Mutations in a minibinder against a Shewanella DUF3015 protein

The target is a DUF3015 domain-containing protein from Shewanella, and the binder is a 79-residue minibinder.

Target: MKHKLWLFGLFSLLIMGKLSAAPQELECVNYFSKLEKPTAQSQFETYTKVGECLKYLPTNRVLLKNIINTYKLIFQVNPSHYHLESFMPFYIENQLIVDEAVRDVVLDEAERQEFFLRLTTAKREFIEGNG

Starting binder: SKLKKLIEPMKKAIRFTKKEIKRTKEEIKEAKKAVKKSGSEEDKAMLAYLERLLKELKAYLEELEEMLKKLEEEDEEQQ

The structures and binding effects below were computed, not measured; plausible as they are, they remain predictions.

The first mutation was F16→V, in helix 1 of the binder. Had it gone ahead, the working design, meaning the best so far, was predicted to remain the better binder. F16 lay against the target's H81, Y82 and E85, where a loop runs into a helix. V16 had no reliably modelled position, so its contacts can't be read. Valine is smaller and has no aromatic ring, which probably left Y82 poorly covered. F16 stayed.

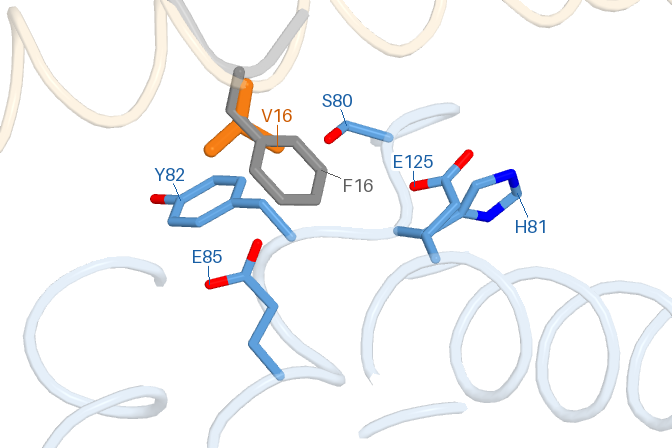
F16→V in close-up, with the old side chain gray, the new one orange and the target's S80, H81, Y82, E85 and E125 blue. In every panel, a dashed line is a polar contact in that particular model; the text goes by what most predictions agree on, which may be fewer bonds.

The next mutant, A13→E, also changed helix 1, and it was predicted to gain affinity. A13 had only rested on the target's F44. E13 kept that contact and added hydrogen bonds to N78 and H83, and I'd infer that a longer, polar side chain suited these polar neighbors. Nearby, P9 picked up Q41, while K12 and F16 moved onto F44; L6 lost Q41, M10 lost F44 and F16 lost H81. A13→E was carried forward.

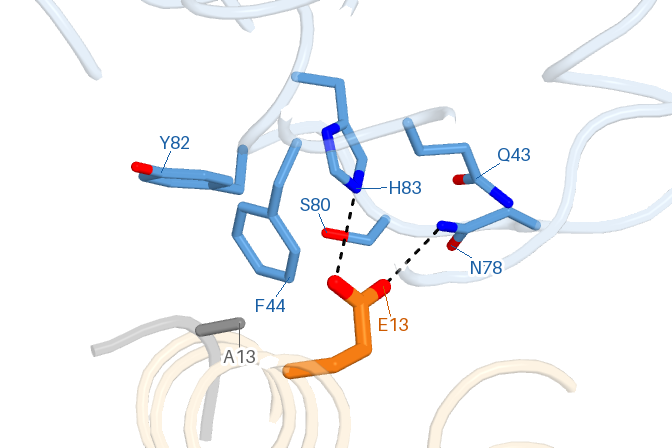
A13→E in close-up, with Q43, F44, N78, S80, Y82 and H83 of the target.

E27→R came next, further along helix 1. Its affinity for the target was estimated to be far lower than that of the working design. E27 had formed a salt bridge with the target's R124, while also sitting against E125, a neighbor of like charge. Arginine reverses the charge, so repulsion from R124 is the likely problem, although E125 might have welcomed it. The model gave R27 no dependable placement, and E27 was kept.

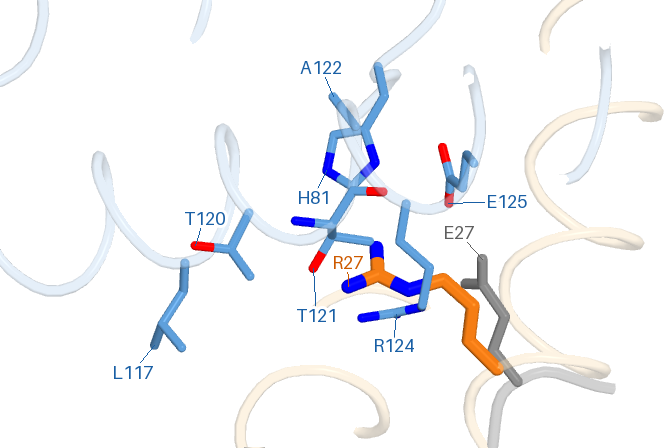
E27→R laid onto the earlier design's pose, with H81, L117, T120, T121, A122, R124 and E125 of the target.

A double mutant followed, R23→K in helix 1 with Y49→T in helix 2. Summed up in a word, the prediction was "worse", and by a wide margin. R23 had paired with the target's E125, and Y49 had hydrogen-bonded to H81 while covering H81, E114, L117 and R118. Neither replacement was placed with confidence. Lysine keeps the positive charge, whereas threonine is far too small to cover what tyrosine did, so Y49→T is the likelier culprit, but the pair can't be separated. Both were dropped.

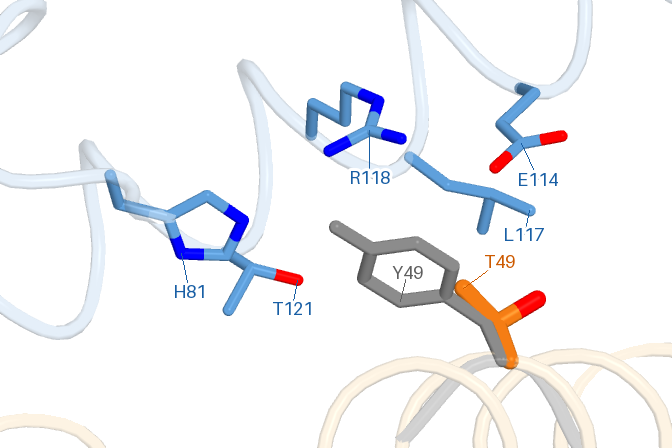
Y49→T laid onto the earlier design's pose, with H81, E114, L117, R118 and T121 of the target.

E20→D was a subtle mutation, removing one carbon from a side chain in helix 1. Had it gone ahead, the working design was still expected to be the better binder. E20 had hydrogen-bonded to S80 and to the backbone of H81 and Y82; D20 kept only the bond to the backbone of H81. The shorter acid probably couldn't reach the rest. The whole pose also shifted: M10 gained F44, E13 a hydrogen bond to Y47 and Y60 one to Q43, while P9 lost Q41 and both K12 and F16 lost F44. E20 remained.

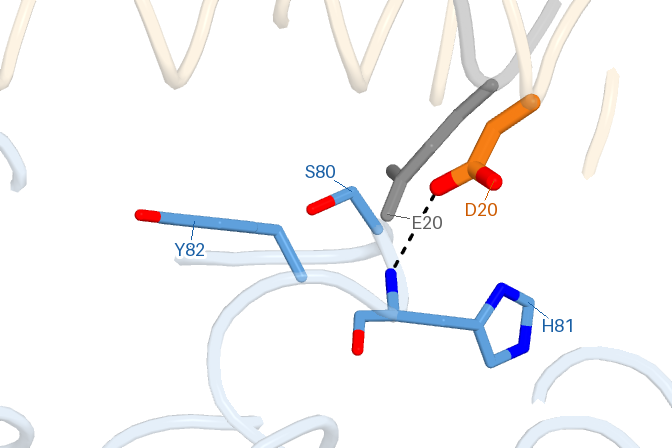
E20→D in close-up, with S80, H81 and Y82 of the target.

The same position changed again in the double mutant E20→I, R23→G, which was predicted to lose a great deal of affinity. Isoleucine can't make the side-chain hydrogen bonds that E20 made around S80, H81 and Y82, and glycine has no side chain to pair with E125. Neither new residue settled into a trustworthy position. Losing that polar and charged chemistry is a reasonable explanation, but the two shares are unknown. Neither mutation was kept.

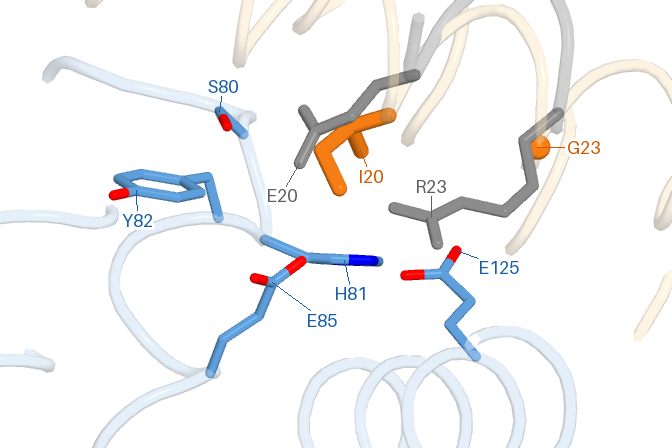
E20→I and R23→G laid onto the earlier design's pose, with S80, H81, Y82, E85 and E125 of the target.

In helix 2, A45→E and M46→F were made together. The double mutant's affinity was estimated to be much lower than that of the working design. A45 had made only marginal contact with the target's L117, and E45 made no lasting contact. M46 had covered L117 and T120, but F46 turned up against R124 instead. The move away from L117 may have cost hydrophobic contact. E20 gained packing on H81 and Y49 lost it. The working design was unchanged.

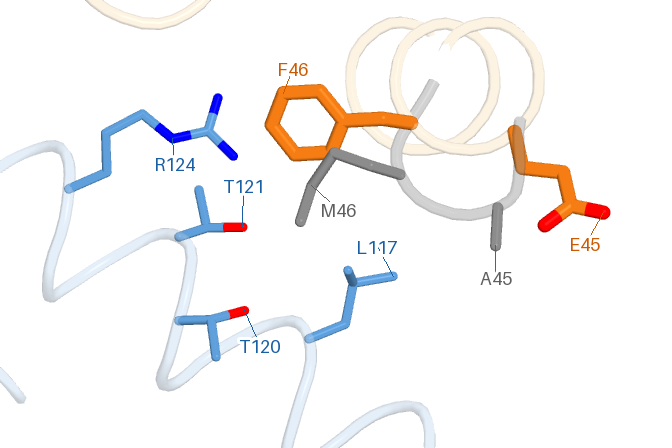
M46→F and A45→E in close-up, with L117, T120, T121 and R124 of the target.

F16→I was then combined with Y49→W. In a word, this mutant was predicted to be worse, again by a lot. F16 now lay on the target's F44 and Y82, and Y49 still held H81, E114, L117 and R118. Neither replacement had a clear modelled position. Isoleucine lacks a ring and tryptophan is bulkier than tyrosine, so either could have upset the fit, and the pair doesn't say which did. Both original residues stayed.

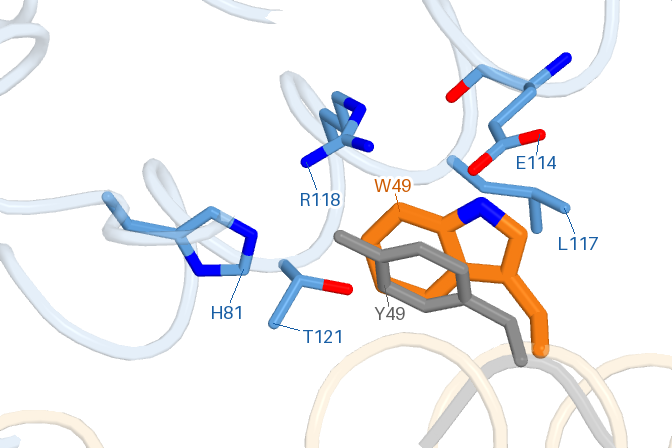
Y49→W laid onto the earlier design's pose, with H81, E114, L117, R118 and T121 of the target.

The following mutant combined P9→M and F16→H, both in helix 1. If it went ahead, the working design was predicted to be outperformed. M9 kept F44 but gave up the Q41 contact of P9. H16 left F44, stayed on Y82 and added a hydrogen bond to it, and a ring that is also polar plausibly suits a tyrosine. L6 and M10 both reached Q41, M10 also regained F44, and K12 lost F44. The gain belongs to the pair, and both mutations were carried forward.

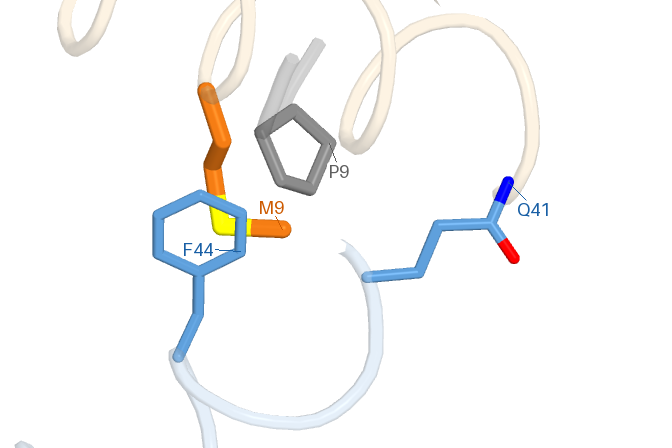
P9→M in close-up, with Q41 and F44 of the target.

R23→E was tested alone, and the variant was predicted to lose affinity. R23 had packed on the target's E125 and formed a salt bridge with it. E23 put a negative charge beside another negative charge, so repulsion is the natural inference. M10 also lost its contact with Q41. R23 stayed.

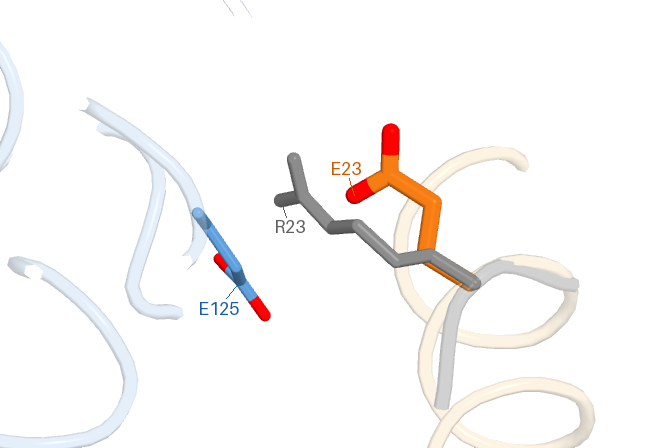
R23→E in close-up, with E125 of the target.

L57→T moved the test to helix 2. Its affinity was estimated to be far lower than that of the working design. L57 had packed on P79 and S80 in the target's loop, whereas T57 made only a glancing contact with P79. Threonine is smaller and more polar, and probably covers the proline poorly. Elsewhere, M10 lost Q41 and E20 lost its hydrogen bond to S80. L57 was retained.

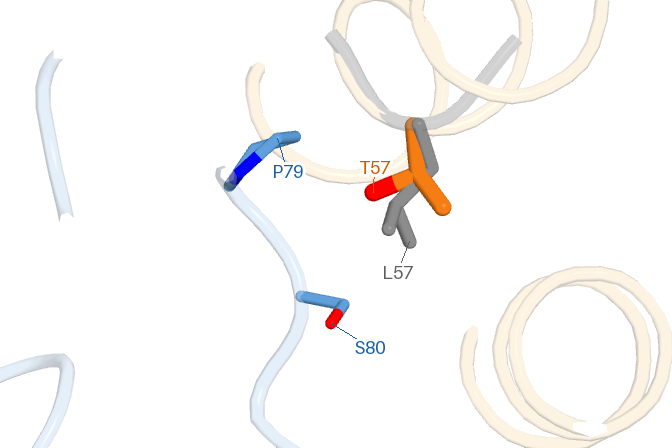
L57→T in close-up, with P79 and S80 of the target.

E13→D and R23→E were then made together, and the word for the prediction is "worse", by a large margin. D13 still touched F44 but lost H83 and the hydrogen bonds to N78 and H83, perhaps because it is shorter. E23 again faced E125 with like charge. R23→E alone had done less damage in the same working design, which hints that E13→D added to the harm. M10 also lost Q41, E20 lost its packing on Y82, and E56 no longer sat close to the like-charged E114. Both mutations were rejected.

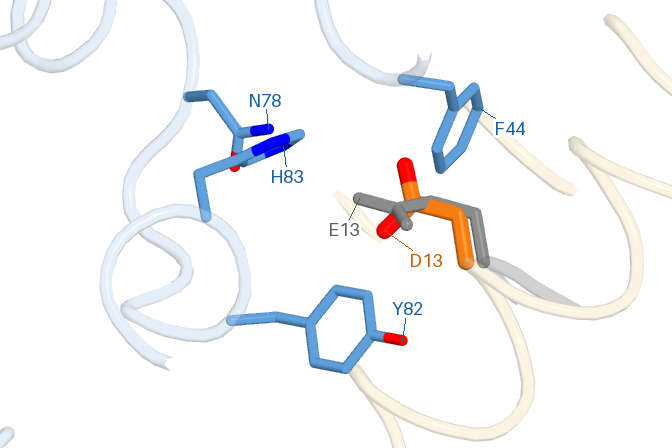
E13→D in close-up, with F44, N78, Y82 and H83 of the target.

E13→A and H16→F together restored two of the starting residues. Had this mutant gone ahead, the working design was predicted to be much the better binder. E13 had bonded to N78 and H83, and H16 to Y82. Alanine and phenylalanine can't make such side-chain hydrogen bonds, which may explain the loss. Neither had a well-defined position in the model, and the pair can't be split. E13 and H16 stayed.

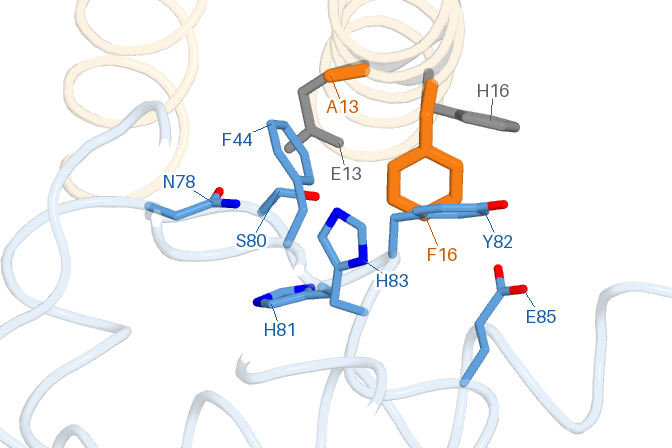
E13→A and H16→F laid onto the earlier design's pose, with F44, N78, S80, H81, Y82, H83 and E85 of the target.

M10→A cut back a long side chain in helix 1, and the variant was predicted to gain affinity. M10 had touched Q41 and F44, while A10 kept only F44. In exchange, E13 packed on Y47 and hydrogen-bonded to it, and Y49 reached T121. E20 lost its hydrogen bond to S80 and its packing on Y82. The smaller residue may have made room for E13 to approach Y47. M10→A was carried forward.

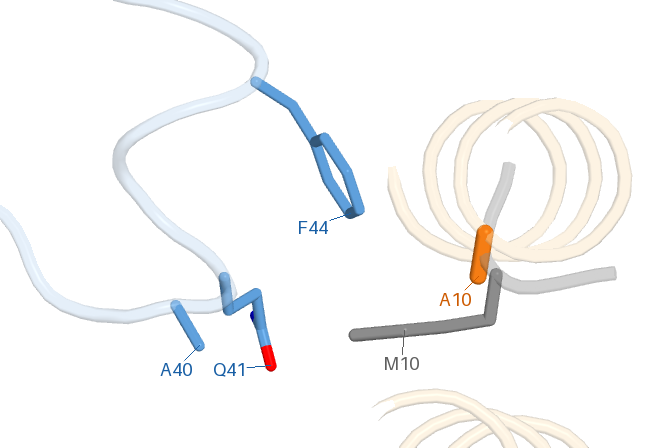
M10→A in close-up, with A40, Q41 and F44 of the target.

Two mutations in helix 2 came next, E56→Q and L64→I. Their combined affinity was estimated to be lower than that of the working design. E56 had packed on P79 and formed a salt bridge with R118, despite sitting near E114. Q56 kept P79, but a neutral side chain can't form that salt bridge, a likely cost. L64 had only brushed F44, and I64 made no stable contact. M9 gained Y47 and E20 a hydrogen bond to H81, while E13 lost its packing on Y47, E27 its packing on E125 and Y49 its hydrogen bond to H81. Neither mutation was adopted.

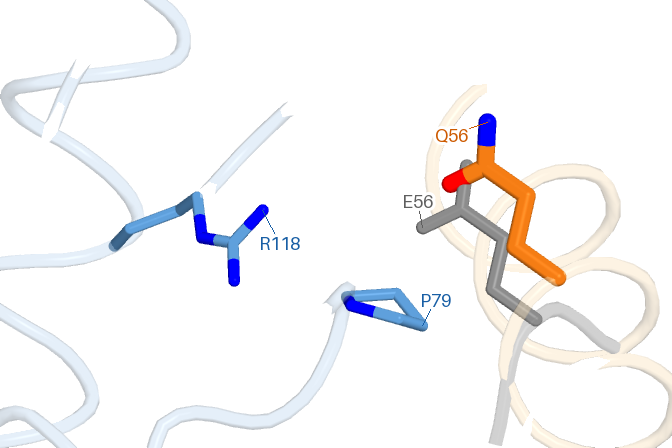
E56→Q in close-up, with P79 and R118 of the target.

H16→F then appeared by itself. In a word, it was predicted to be worse, and by a lot. H16 was packed on the target's Y82; F16 couldn't be placed with confidence. Both are aromatic, so the missing polarity is one possible reason, though the contacts don't prove it. H16 stayed.

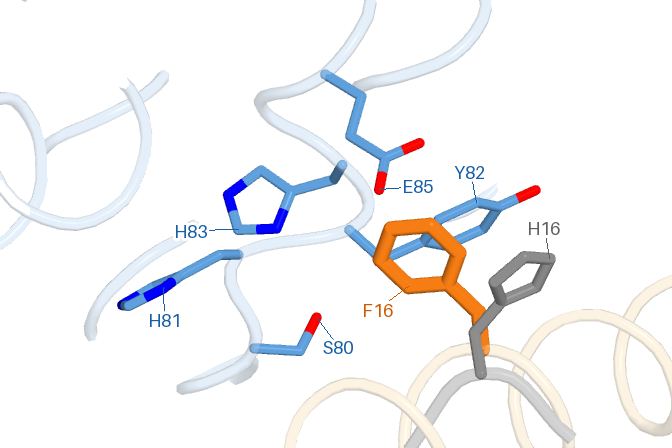
H16→F laid onto the earlier design's pose, with S80, H81, Y82, H83 and E85 of the target.

K12→M in helix 1 was paired with E63→A in helix 2. Had both gone ahead, the working design was expected to remain the better binder. K12 had packed on Y82 and E63 on A40, and neither replacement held a steady contact. E13 swapped its packing and hydrogen bond from Y47 to H83, E20 regained its hydrogen bond to S80, and A10 lost F44. Losing the two direct contacts may have outweighed the gains, but the shares can't be told apart. Neither mutation was kept.

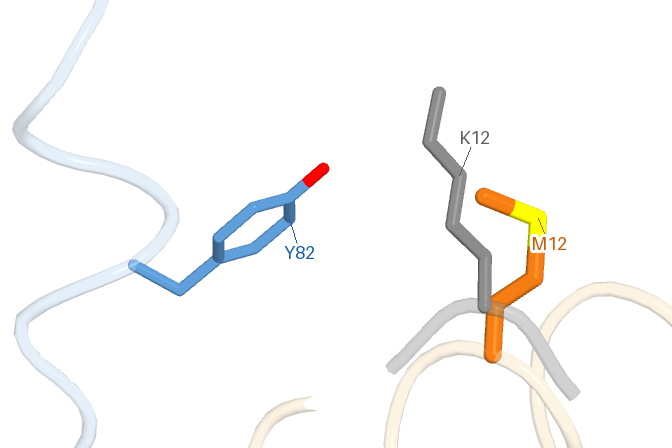
K12→M in close-up, with Y82 of the target.

The overall best was therefore the starting binder with P9→M, M10→A, A13→E and F16→H, predicted to bind far better than the start.

Final binder: SKLKKLIEMAKKEIRHTKKEIKRTKEEIKEAKKAVKKSGSEEDKAMLAYLERLLKELKAYLEELEEMLKKLEEEDEEQQ

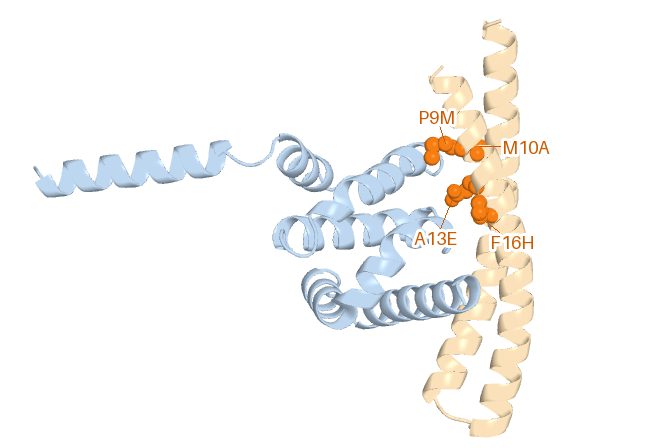
The whole final complex, with the target pale blue, the binder pale orange and the side chains that differ from the start shown as orange spheres.

For this target, the predictions favor a helix 1 that mixes small, polar and charged side chains. Position 13 wants glutamate, which reaches F44 and the polar groups around it; alanine was weaker in the starting design, and aspartate failed only in company. Position 16 wants histidine on Y82: phenylalanine was much worse once the neighbors had changed, valine was worse in the original setting, and isoleucine was tested only in a pair. Alanine is preferred to methionine at position 10. M9 arrived with H16, so its own value is unproven.

Charge needs matching. Position 23 should be positive to face E125, and glutamate there was unfavorable. Position 27 should be negative to face R124, and arginine was strongly unfavorable. Position 20 wants the full length of glutamate beside S80, H81 and Y82, since aspartate was worse.

On helix 2, L57 should stay large and hydrophobic against P79 and S80. Y49 covers H81, E114, L117 and R118, M46 covers L117, and E56 pairs with R118; they look worth keeping, though each was changed only alongside another residue. The same doubt applies to K12 and E63. The things to avoid are like charges facing E125 or R124, and shortened side chains at positions 20 and 57.